The target is a PadR family transcriptional regulator from Bacillota.

Target sequence: MNSKYERQLKKGVLEILVLKLLDQQTMYGYQIIQTLKDYSNSMFLLKEGTLYPILYRLEDEGCLTSFWNHSDSKDVPKKFYKITEKGKQTLKELIDLWTVFSLEVSKILEDSKDE

Starting nanobody, numbered sequentially along the chain: QVQLQESGGGLVAAGGSLRLSCAASGNTSDILVTGWYRQAPGKERELVASIWSFGDTYYADSVKGRFTISRDNAKNTVYLAMASLKPEDTAVYYCAALRPSDIPDGYSGTITYPYWGQGTQVTVSS

Predicted complex (target, then binder):
Amino acid sequence: MNSKYERQLKKGVLEILVLKLLDQQTMYGYQIIQTLKDYSNSMFLLKEGTLYPILYRLEDEGCLTSFWNHSDSKDVPKKFYKITEKGKQTLKELIDLWTVFSLEVSKILEDSKDE
Amino acid sequence: QVQLQESGGGLVAAGGSLRLSCAASGNTSDILVTGWYRQAPGKERELVASIWSFGDTYYADSVKGRFTISRDNAKNTVYLAMASLKPEDTAVYYCAALRPSDIPDGYSGTITYPYWGQGTQVTVSS
């Protein structure tokens, strides 16, 4: 497997996928990692060094907000991320763009078969 | 299993600094979160700071700006740098750790630490 090409193909998609998961449910960091792994049959593994830059960028752009949540001194504090209205709008635009993009890429990548 | 060993406690004058260490051994390759707690005599144990493997850090309001939690993955060690110490920081400090296997898949509720050290005494004299 050529890891350079795999990284290049995943580069723009991971942010869309993280945003999609958070549109479905407010989650903390580890929950995002596990959910993406499970939904993708481990195709998309968010490592520690990958997740935080994505969340930081999305929050900095106004697509997410975050808050700490723990109920008492025994609870491990968890930082939850919540999609904003701007984030939902951005996600819709990205899904529409991806749909058109992937269709047009597939048309070009299909062999010109002699019918 | 994870074993935790705290070190770096001691006696220090008010305004001084200490750095506590929490060294992990055993099955440590994937520790997900490490926390520092403290317990003063006659008081309940309270959270001081925590650090997640993906970078999130949390500080209790009473220590914000004075304490810094950090992690050295090569040494499997988490540090608590304590500056501007006050007599009210006097306590036994405990580290605690949790691995991914300690969280059921899909669980988002209350999470508690299964692994704890024996504690290290910090005494801040006035």

All structures and binding outcomes here come from computational prediction, not from measurement.

## Variant 1: position 100

The swap is proline 100 to leucine, in the binder's CDR3. The predicted hold on the target is looser than that of the template, the best design so far. Pro100 rests against target Tyr30, whereas the leucine variant cannot be placed reliably. Proline restricts the backbone, so its removal may unsettle the loop. The starting design remains the template.

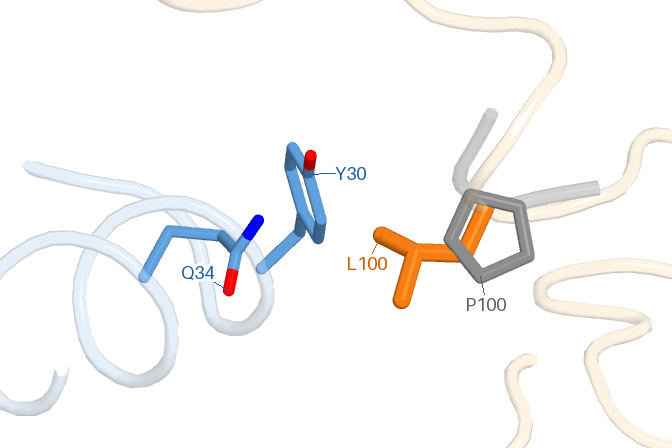
Proline 100 (gray, old) to leucine (orange, new), with target Tyr30 and Gln34 in blue. Dashes in these pictures mark polar contacts in a single prediction; the text goes by what most predictions agree on, which may be fewer bonds.

## Variant 2: position 57

With threonine 57 to tryptophan in CDR2, the modelled grip is about as tight as before. Thr57 only grazes target Trp68, and the much larger indole merely brushes Trp68 and Tyr52. Elsewhere, binder Tyr107 gains contact with target Gln31 and Gln34, and binder Asp105 no longer sits near the like-charged target Asp38, to no net benefit. The swap is not kept.

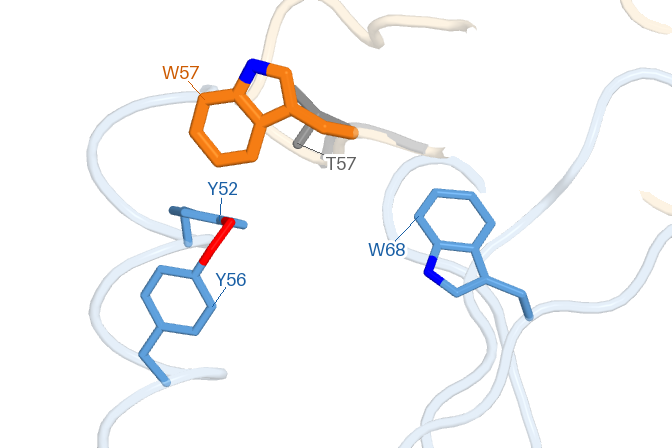
Threonine 57 to tryptophan, with target Tyr52, Tyr56 and Trp68.

## Variant 3: positions 57, 100, 103 and 109

For threonine 57 to valine, proline 100 to alanine, isoleucine 103 to phenylalanine and glycine 109 to glutamine, the predicted outcome against the template is a wash. Phe103 reaches target Tyr28 as well as Tyr30, but the small Ala100 gives up most of its contact with Tyr30. Gln109 loses glycine's backbone hydrogen bond to target Lys78, and Val57 stays peripheral. Gains and losses may cancel, and the template is unchanged.

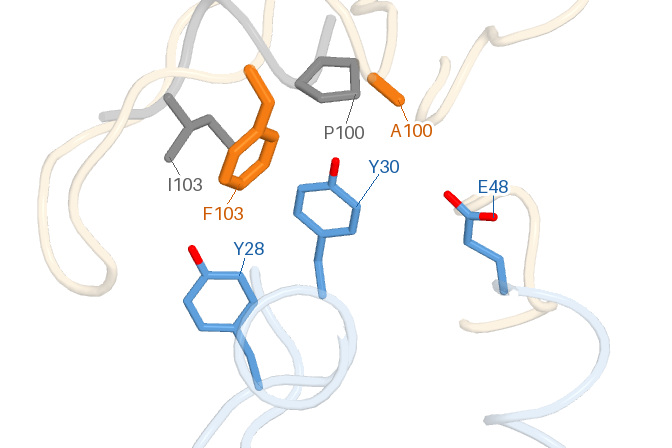
Isoleucine 103 to phenylalanine and proline 100 to alanine, with target Tyr28, Tyr30 and Glu48.

## Variant 4: position 113

When tyrosine 113 is changed to aspartate, predicted affinity goes down. The CDR3 tyrosine lies against Val76 in a target loop, and no dependable complex emerges without it. A short, charged side chain is probably a poor partner for valine's methyl groups. Tyr113 stays.

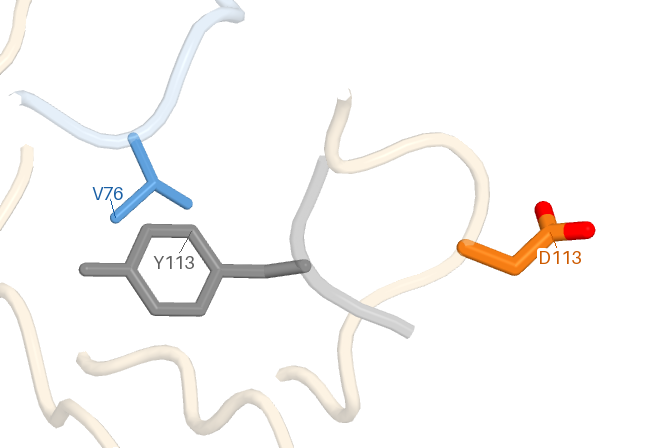
Tyrosine 113 to aspartate, laid onto the earlier design's pose beside target Val76.

## Variant 5: positions 50, 52, 57 and 113

Modelling serine 50 to tryptophan, tryptophan 52 to phenylalanine, threonine 57 to methionine and tyrosine 113 to tryptophan suggests poorer binding. The variant's position on the target is uncertain. In the template, binder Trp52 contacts target Tyr28, Val76 and Lys78 and hydrogen-bonds to the Pro77 backbone, a bond that phenylalanine's ring cannot make. Tryptophans at 50 and 113 could also crowd this target loop. The effects cannot be separated, and all four swaps are dropped.

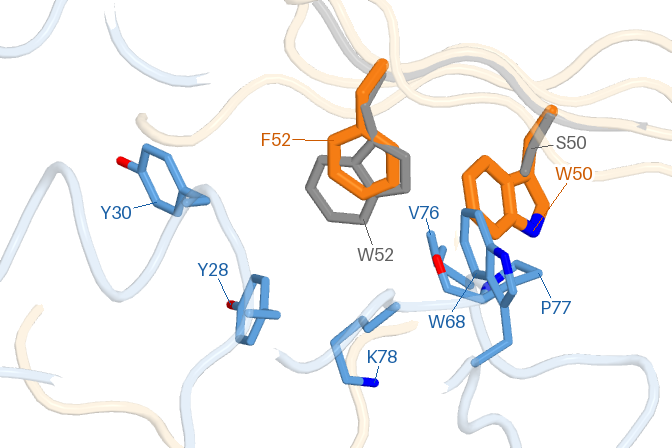
Tryptophan 52 to phenylalanine and serine 50 to tryptophan, laid onto the earlier pose near target Tyr28, Val76, Pro77 and Lys78.

## Variant 6: position 54

The swap is phenylalanine 54 to glutamine, in CDR2. The predicted hold is far tighter. Phe54 lies against target Gly29, Tyr30 and Glu48. Gln54 keeps the Glu48 contact and reaches target Tyr52, with which it forms a hydrogen bond. A neutral amide plausibly suits this polar patch on a helix better than a phenyl ring does.

Nearby, binder Trp52 gains contact with target Trp68, while binder Ser53 loses its close fit against Glu48 and binder Asp56 loses its links to target Lys79 and Tyr81. This variant becomes the template.

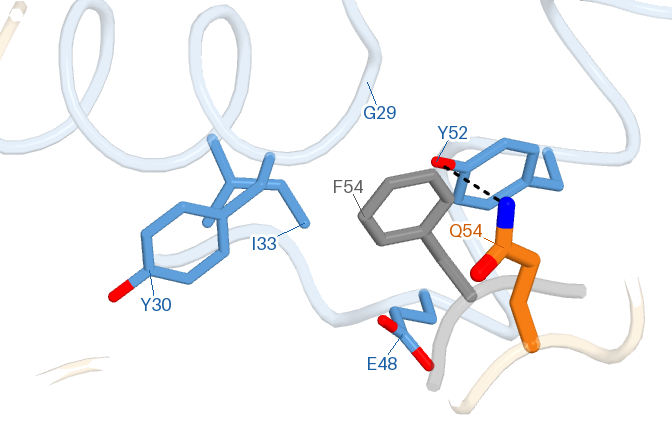
Phenylalanine 54 to glutamine, with target Gly29, Tyr30, Glu48 and Tyr52.

## Variant 7: positions 98, 108, 111 and 113

With leucine 98 to valine, serine 108 to tyrosine, isoleucine 111 to valine and tyrosine 113 to arginine, the computed grip is far looser than before. No trustworthy binding mode is found. In the template, Ile111 lies against target Val76 and Lys78, and its backbone hydrogen-bonds to Asp75 and Val76. The swaps shrink or charge the side chains around Val76 and add bulk at 108, where serine skirts target Tyr28 and Lys78. Any of these could be responsible, and none is kept.

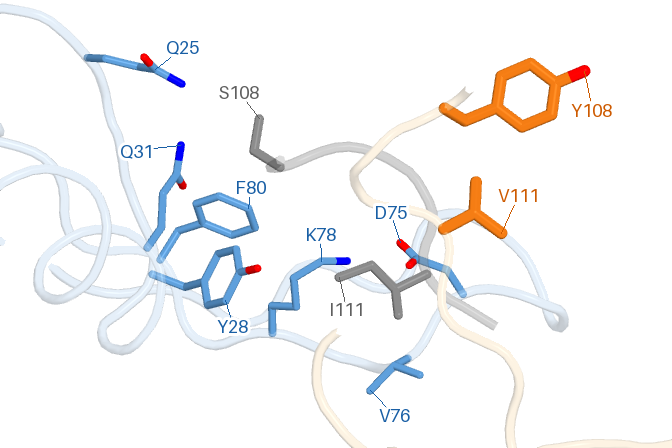
Serine 108 to tyrosine and isoleucine 111 to valine, laid onto the earlier pose near target Tyr28, Asp75, Val76 and Lys78.

## Variant 8: positions 58, 106, 108 and 113

For tyrosine 58 to isoleucine, glycine 106 to leucine, serine 108 to leucine and tyrosine 113 to phenylalanine, the predicted outcome is a large loss. The complex is too uncertain to yield new contacts. Binder Tyr58 ordinarily sits against target Trp68, His70 and Pro77 and hydrogen-bonds to His70, and isoleucine offers neither its flat ring nor its hydroxyl. The leucines may also be too large for their places in CDR3. The template stands.

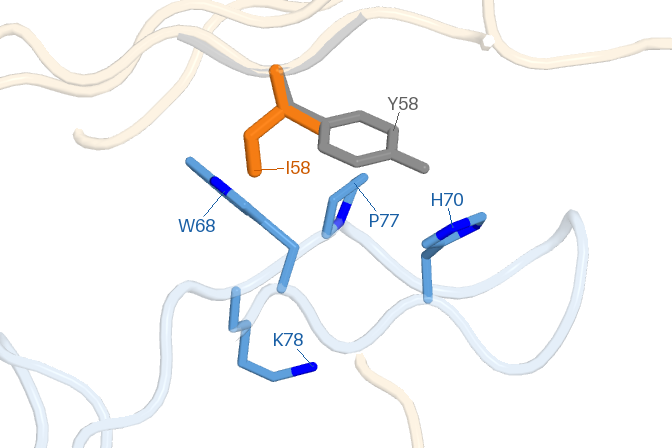
Tyrosine 58 to isoleucine, laid onto the earlier pose near target Trp68, His70 and Pro77.

## Variant 9: positions 52, 54, 108 and 111

On changing tryptophan 52 to tyrosine, glutamine 54 to alanine, serine 108 to threonine and isoleucine 111 to leucine, predicted affinity falls. Binder Tyr52 keeps the bond to the target's Pro77 backbone but loses Tyr28 and Lys78. Ala54 cannot hydrogen-bond to target Tyr52, and Thr108 remains marginal. Leu111 picks up target Tyr28 but loses the backbone bond to Asp75. New contacts from framework Tyr37 to target Lys74 and Asp75 apparently do not compensate, and the variant is set aside.

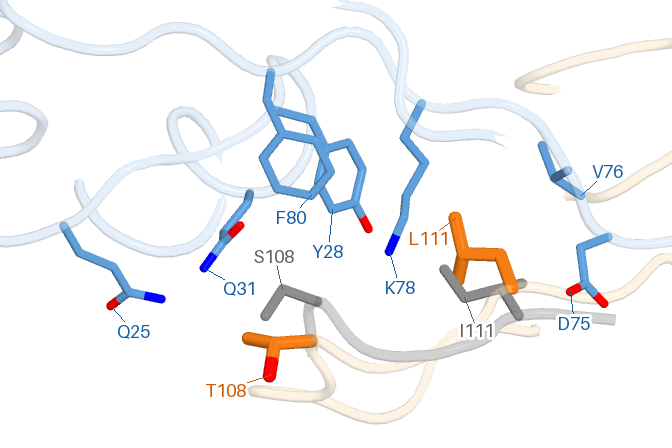
Isoleucine 111 to leucine and serine 108 to threonine, with target Tyr28, Asp75, Val76 and Lys78.

## Variant 10: positions 50, 58, 103 and 113

Modelling serine 50 to methionine, tyrosine 58 to leucine, isoleucine 103 to tyrosine and tyrosine 113 to valine suggests much poorer binding. The binder has no well-defined placement. The swaps remove the aromatic rings that meet target Pro77 and Val76, and enlarge the side chains beside Pro77 and Tyr30. A disturbed fit around that target loop is plausible, though no single swap can be blamed. None carries forward.

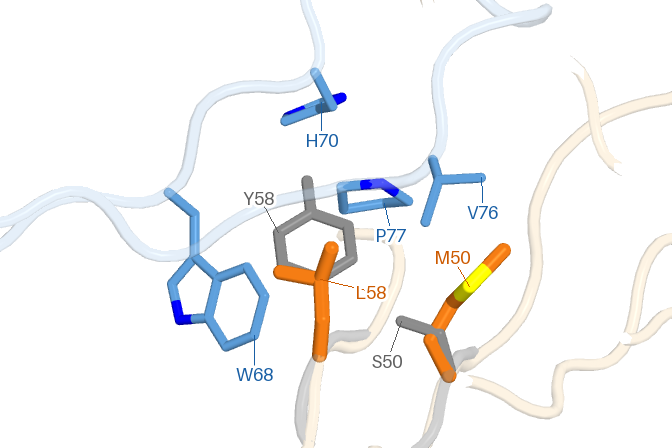
Tyrosine 58 to leucine and serine 50 to methionine, laid onto the earlier pose near target Trp68, His70, Val76 and Pro77.

## Variant 11: positions 33, 54, 56 and 113

The swaps are valine 33 to phenylalanine, glutamine 54 to glutamate, aspartate 56 to valine and tyrosine 113 to lysine. The predicted hold is far looser, and the complex is not modelled with confidence. In the template's arrangement, Glu54 would bring a negative charge up to target Glu48. Phe33 and Lys113 would add bulk and charge around target Val76, and Val56 would replace a polar neighbor of target Trp68. These remain candidate causes, and the template is retained.

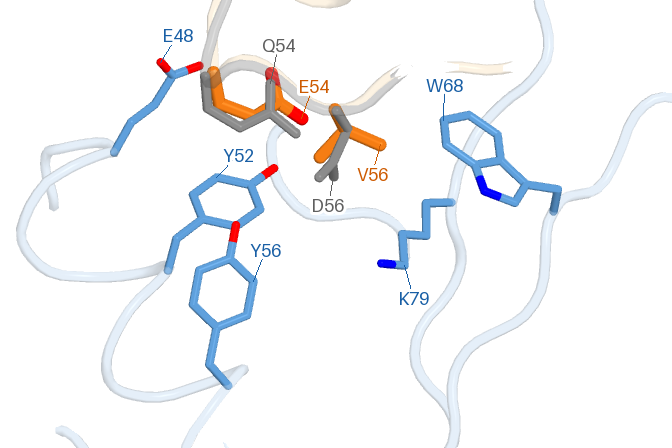
Glutamine 54 to glutamate and aspartate 56 to valine, laid onto the earlier pose near target Glu48, Tyr52, Tyr56 and Trp68.

## Variant 12: position 32

With leucine 32 to tryptophan in CDR1, the modelled grip is looser than before. Trp32 keeps leucine's contact with target Tyr30 and adds Glu48, and framework Tyr37 gains target Lys74 and Asp75. However, binder Trp52 loses target Tyr28, Lys78 and its bond to the Pro77 backbone. The larger ring seems to shift the binder at the expense of a more valuable anchor. Leu32 stays.

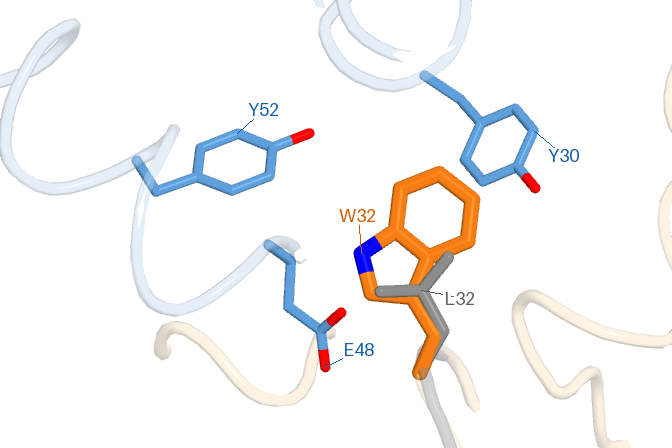
Leucine 32 to tryptophan, with the old binder laid onto the new pose near target Tyr30, Glu48 and Tyr52.

## Variant 13: position 100

For proline 100 to leucine, now on the Gln54 template, the predicted outcome is a loss. This time the complex is interpretable, and leucine lies against target Tyr30 just as proline does. The contacts do not explain the decline; leucine may simply offer nothing in return for proline's rigidity. The swap is not kept.

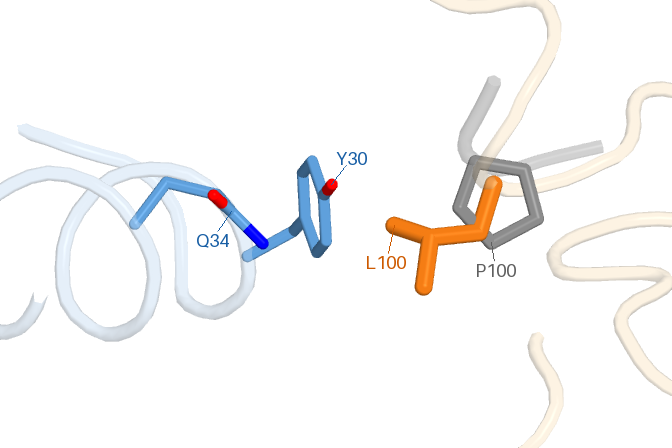
Proline 100 to leucine, with target Tyr30 and Gln34.

## Variant 14: positions 32, 57, 58 and 100

With leucine 32 to serine, threonine 57 to phenylalanine, tyrosine 58 to leucine and proline 100 to tyrosine, predicted affinity goes down. Ser32 trades nonpolar contact with target Tyr30 for a hydrogen bond, Tyr100 adds target Glu48, and Phe57 hardly engages. Leu58 keeps tyrosine's neighbors but loses the bond to target His70.

The framework gains contacts at target Ser73 and Asp75, while binder Val33 loses Val76 and binder Trp52 loses Tyr28 and its Pro77 bond. As in variant 12, the central contacts appear to matter more. The template is unchanged.

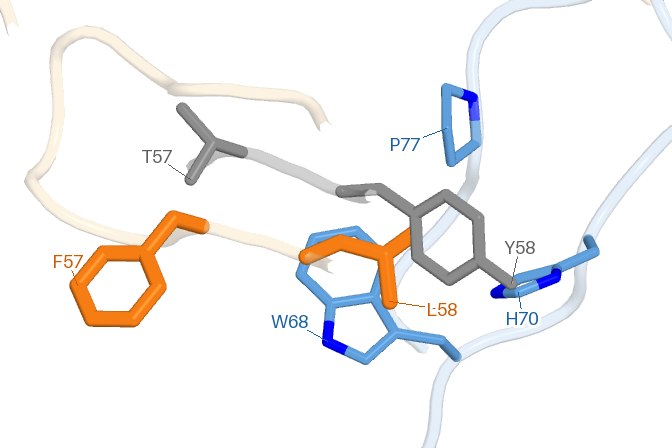
Tyrosine 58 to leucine and threonine 57 to phenylalanine, with target Trp68, His70 and Pro77.

## Variant 15: position 103

Modelling isoleucine 103 to methionine suggests better binding. Isoleucine contacts target Tyr30, whereas methionine spans Tyr28 and Tyr30. Its flexible chain and polarizable sulfur may fit well against these rings. Binder Tyr107 also gains target Tyr30 and Gln34, and binder Asp105 is no longer close to target Asp38. Similar changes bring no net gain in variant 3, so the contacts are only a partial explanation. This variant becomes the template.

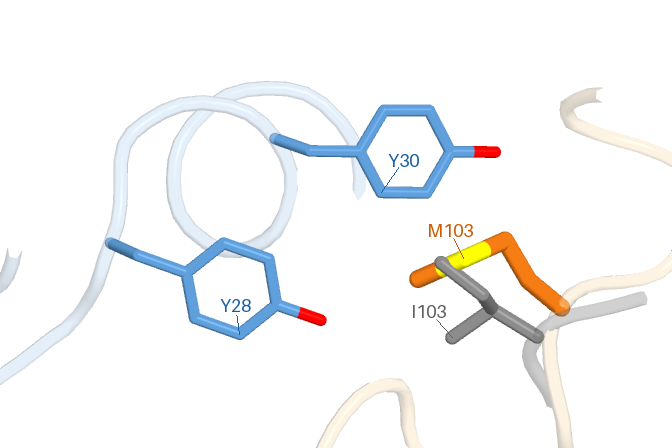
Isoleucine 103 to methionine, with target Tyr28 and Tyr30.

## Variant 16: position 113

The swap is tyrosine 113 to phenylalanine. The predicted hold is looser. The ring still meets target Val76, but binder Gln54 loses its hydrogen bond to target Tyr52. The missing hydroxyl may help to position the binder indirectly, although the contacts do not show how. Tyr113 is retained.

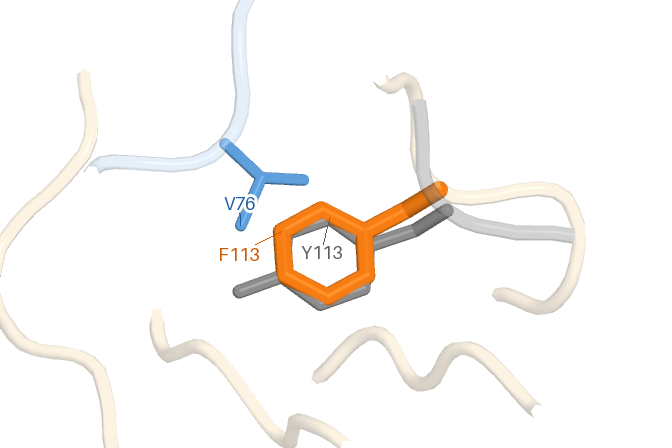
Tyrosine 113 to phenylalanine, with target Val76.

## Variant 17: position 57

With threonine 57 to alanine, the computed grip is essentially no tighter or looser than before. Both residues only skim target Trp68. Since tryptophan is also neutral here, the side chain appears to contribute little. The template keeps Thr57.

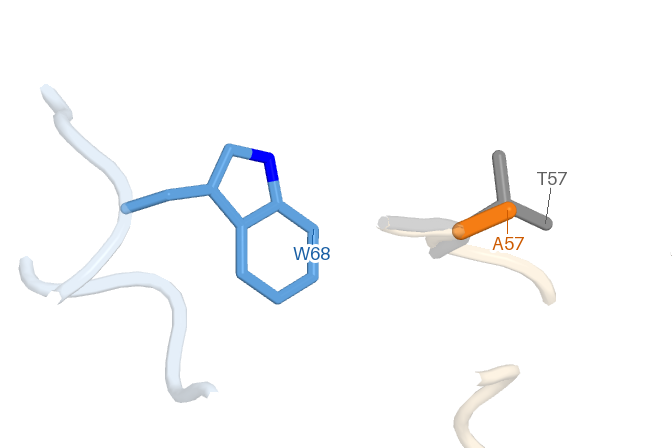
Threonine 57 to alanine, with target Trp68.

## Variant 18: positions 53, 57, 100 and 107

For serine 53 to arginine, threonine 57 to alanine, proline 100 to glutamate and tyrosine 107 to glycine, the predicted outcome is a gain. Ser53 hydrogen-bonds to target Glu48 in the template, and Arg53 turns this into a salt bridge. Glu100 maintains contact with target Tyr30, so proline is not indispensable. Gly107 gives up tyrosine's contacts with target Tyr30, Gln31 and Gln34 but keeps the backbone bond to Tyr28. Framework Tyr37 gains a bond to the target's Ser73 backbone.

The salt bridge is an attractive explanation, but only Ala57, which is neutral, has been tested alone. All four swaps are adopted.

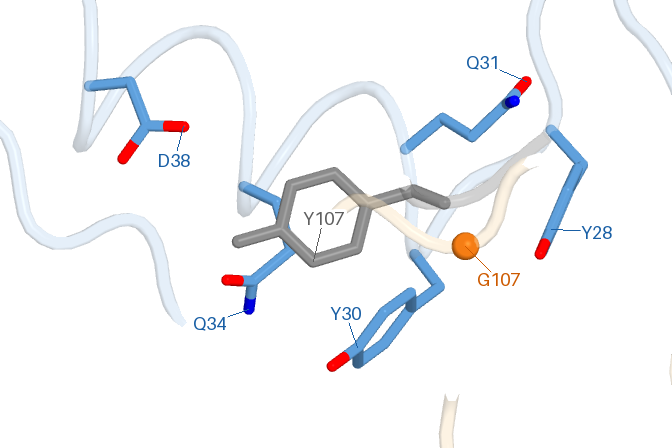
Tyrosine 107 to glycine, with target Tyr28, Tyr30, Gln31 and Gln34.

## The resulting design

Variant 18 is the best design overall, with a confidently modelled interface and far better predicted binding than the start. It carries Arg53, Gln54, Ala57, Glu100, Met103 and Gly107.

Final sequence: QVQLQESGGGLVAAGGSLRLSCAASGNTSDILVTGWYRQAPGKERELVASIWRQGDAYYADSVKGRFTISRDNAKNTVYLAMASLKPEDTAVYYCAALRESDMPDGGSGTITYPYWGQGTQVTVSS

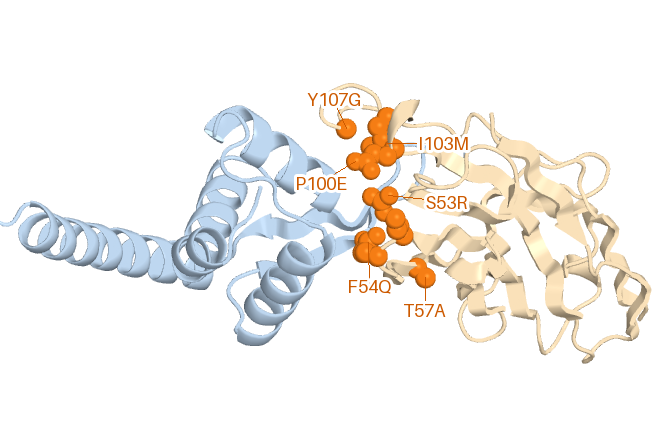
The whole final complex, with the target pale blue, the binder pale orange and side chains that differ from the start as orange spheres.

The predictions favor a close fit around the target loop from Asp75 to Lys78. Binder Val33, Ile111 and Tyr113 surround Val76, and the Ile111 backbone bonds to the loop. Large aromatics with hydrogen-bonding groups appear to suit CDR2, where Trp52 bonds to the target's Pro77 backbone and Tyr58 to His70, both resting against Trp68.

At target Glu48 and Tyr52, the predictions favor polar partners: glutamine at binder position 54 and, less certainly, arginine at 53. Target Tyr28 and Tyr30 are served by flexible, moderately sized nonpolar side chains, Met103 and Leu32. Position 57 is permissive, and position 107 can contribute through its backbone alone.

The predictions argue against replacing binder Tyr113, even with phenylalanine, and against tryptophan at 32, phenylalanine at 54 or leucine at 100. Evidence from combined swaps also cautions against negative charge beside target Glu48, added bulk at binder positions 50 and 108, and any change that displaces binder Trp52 or Tyr58.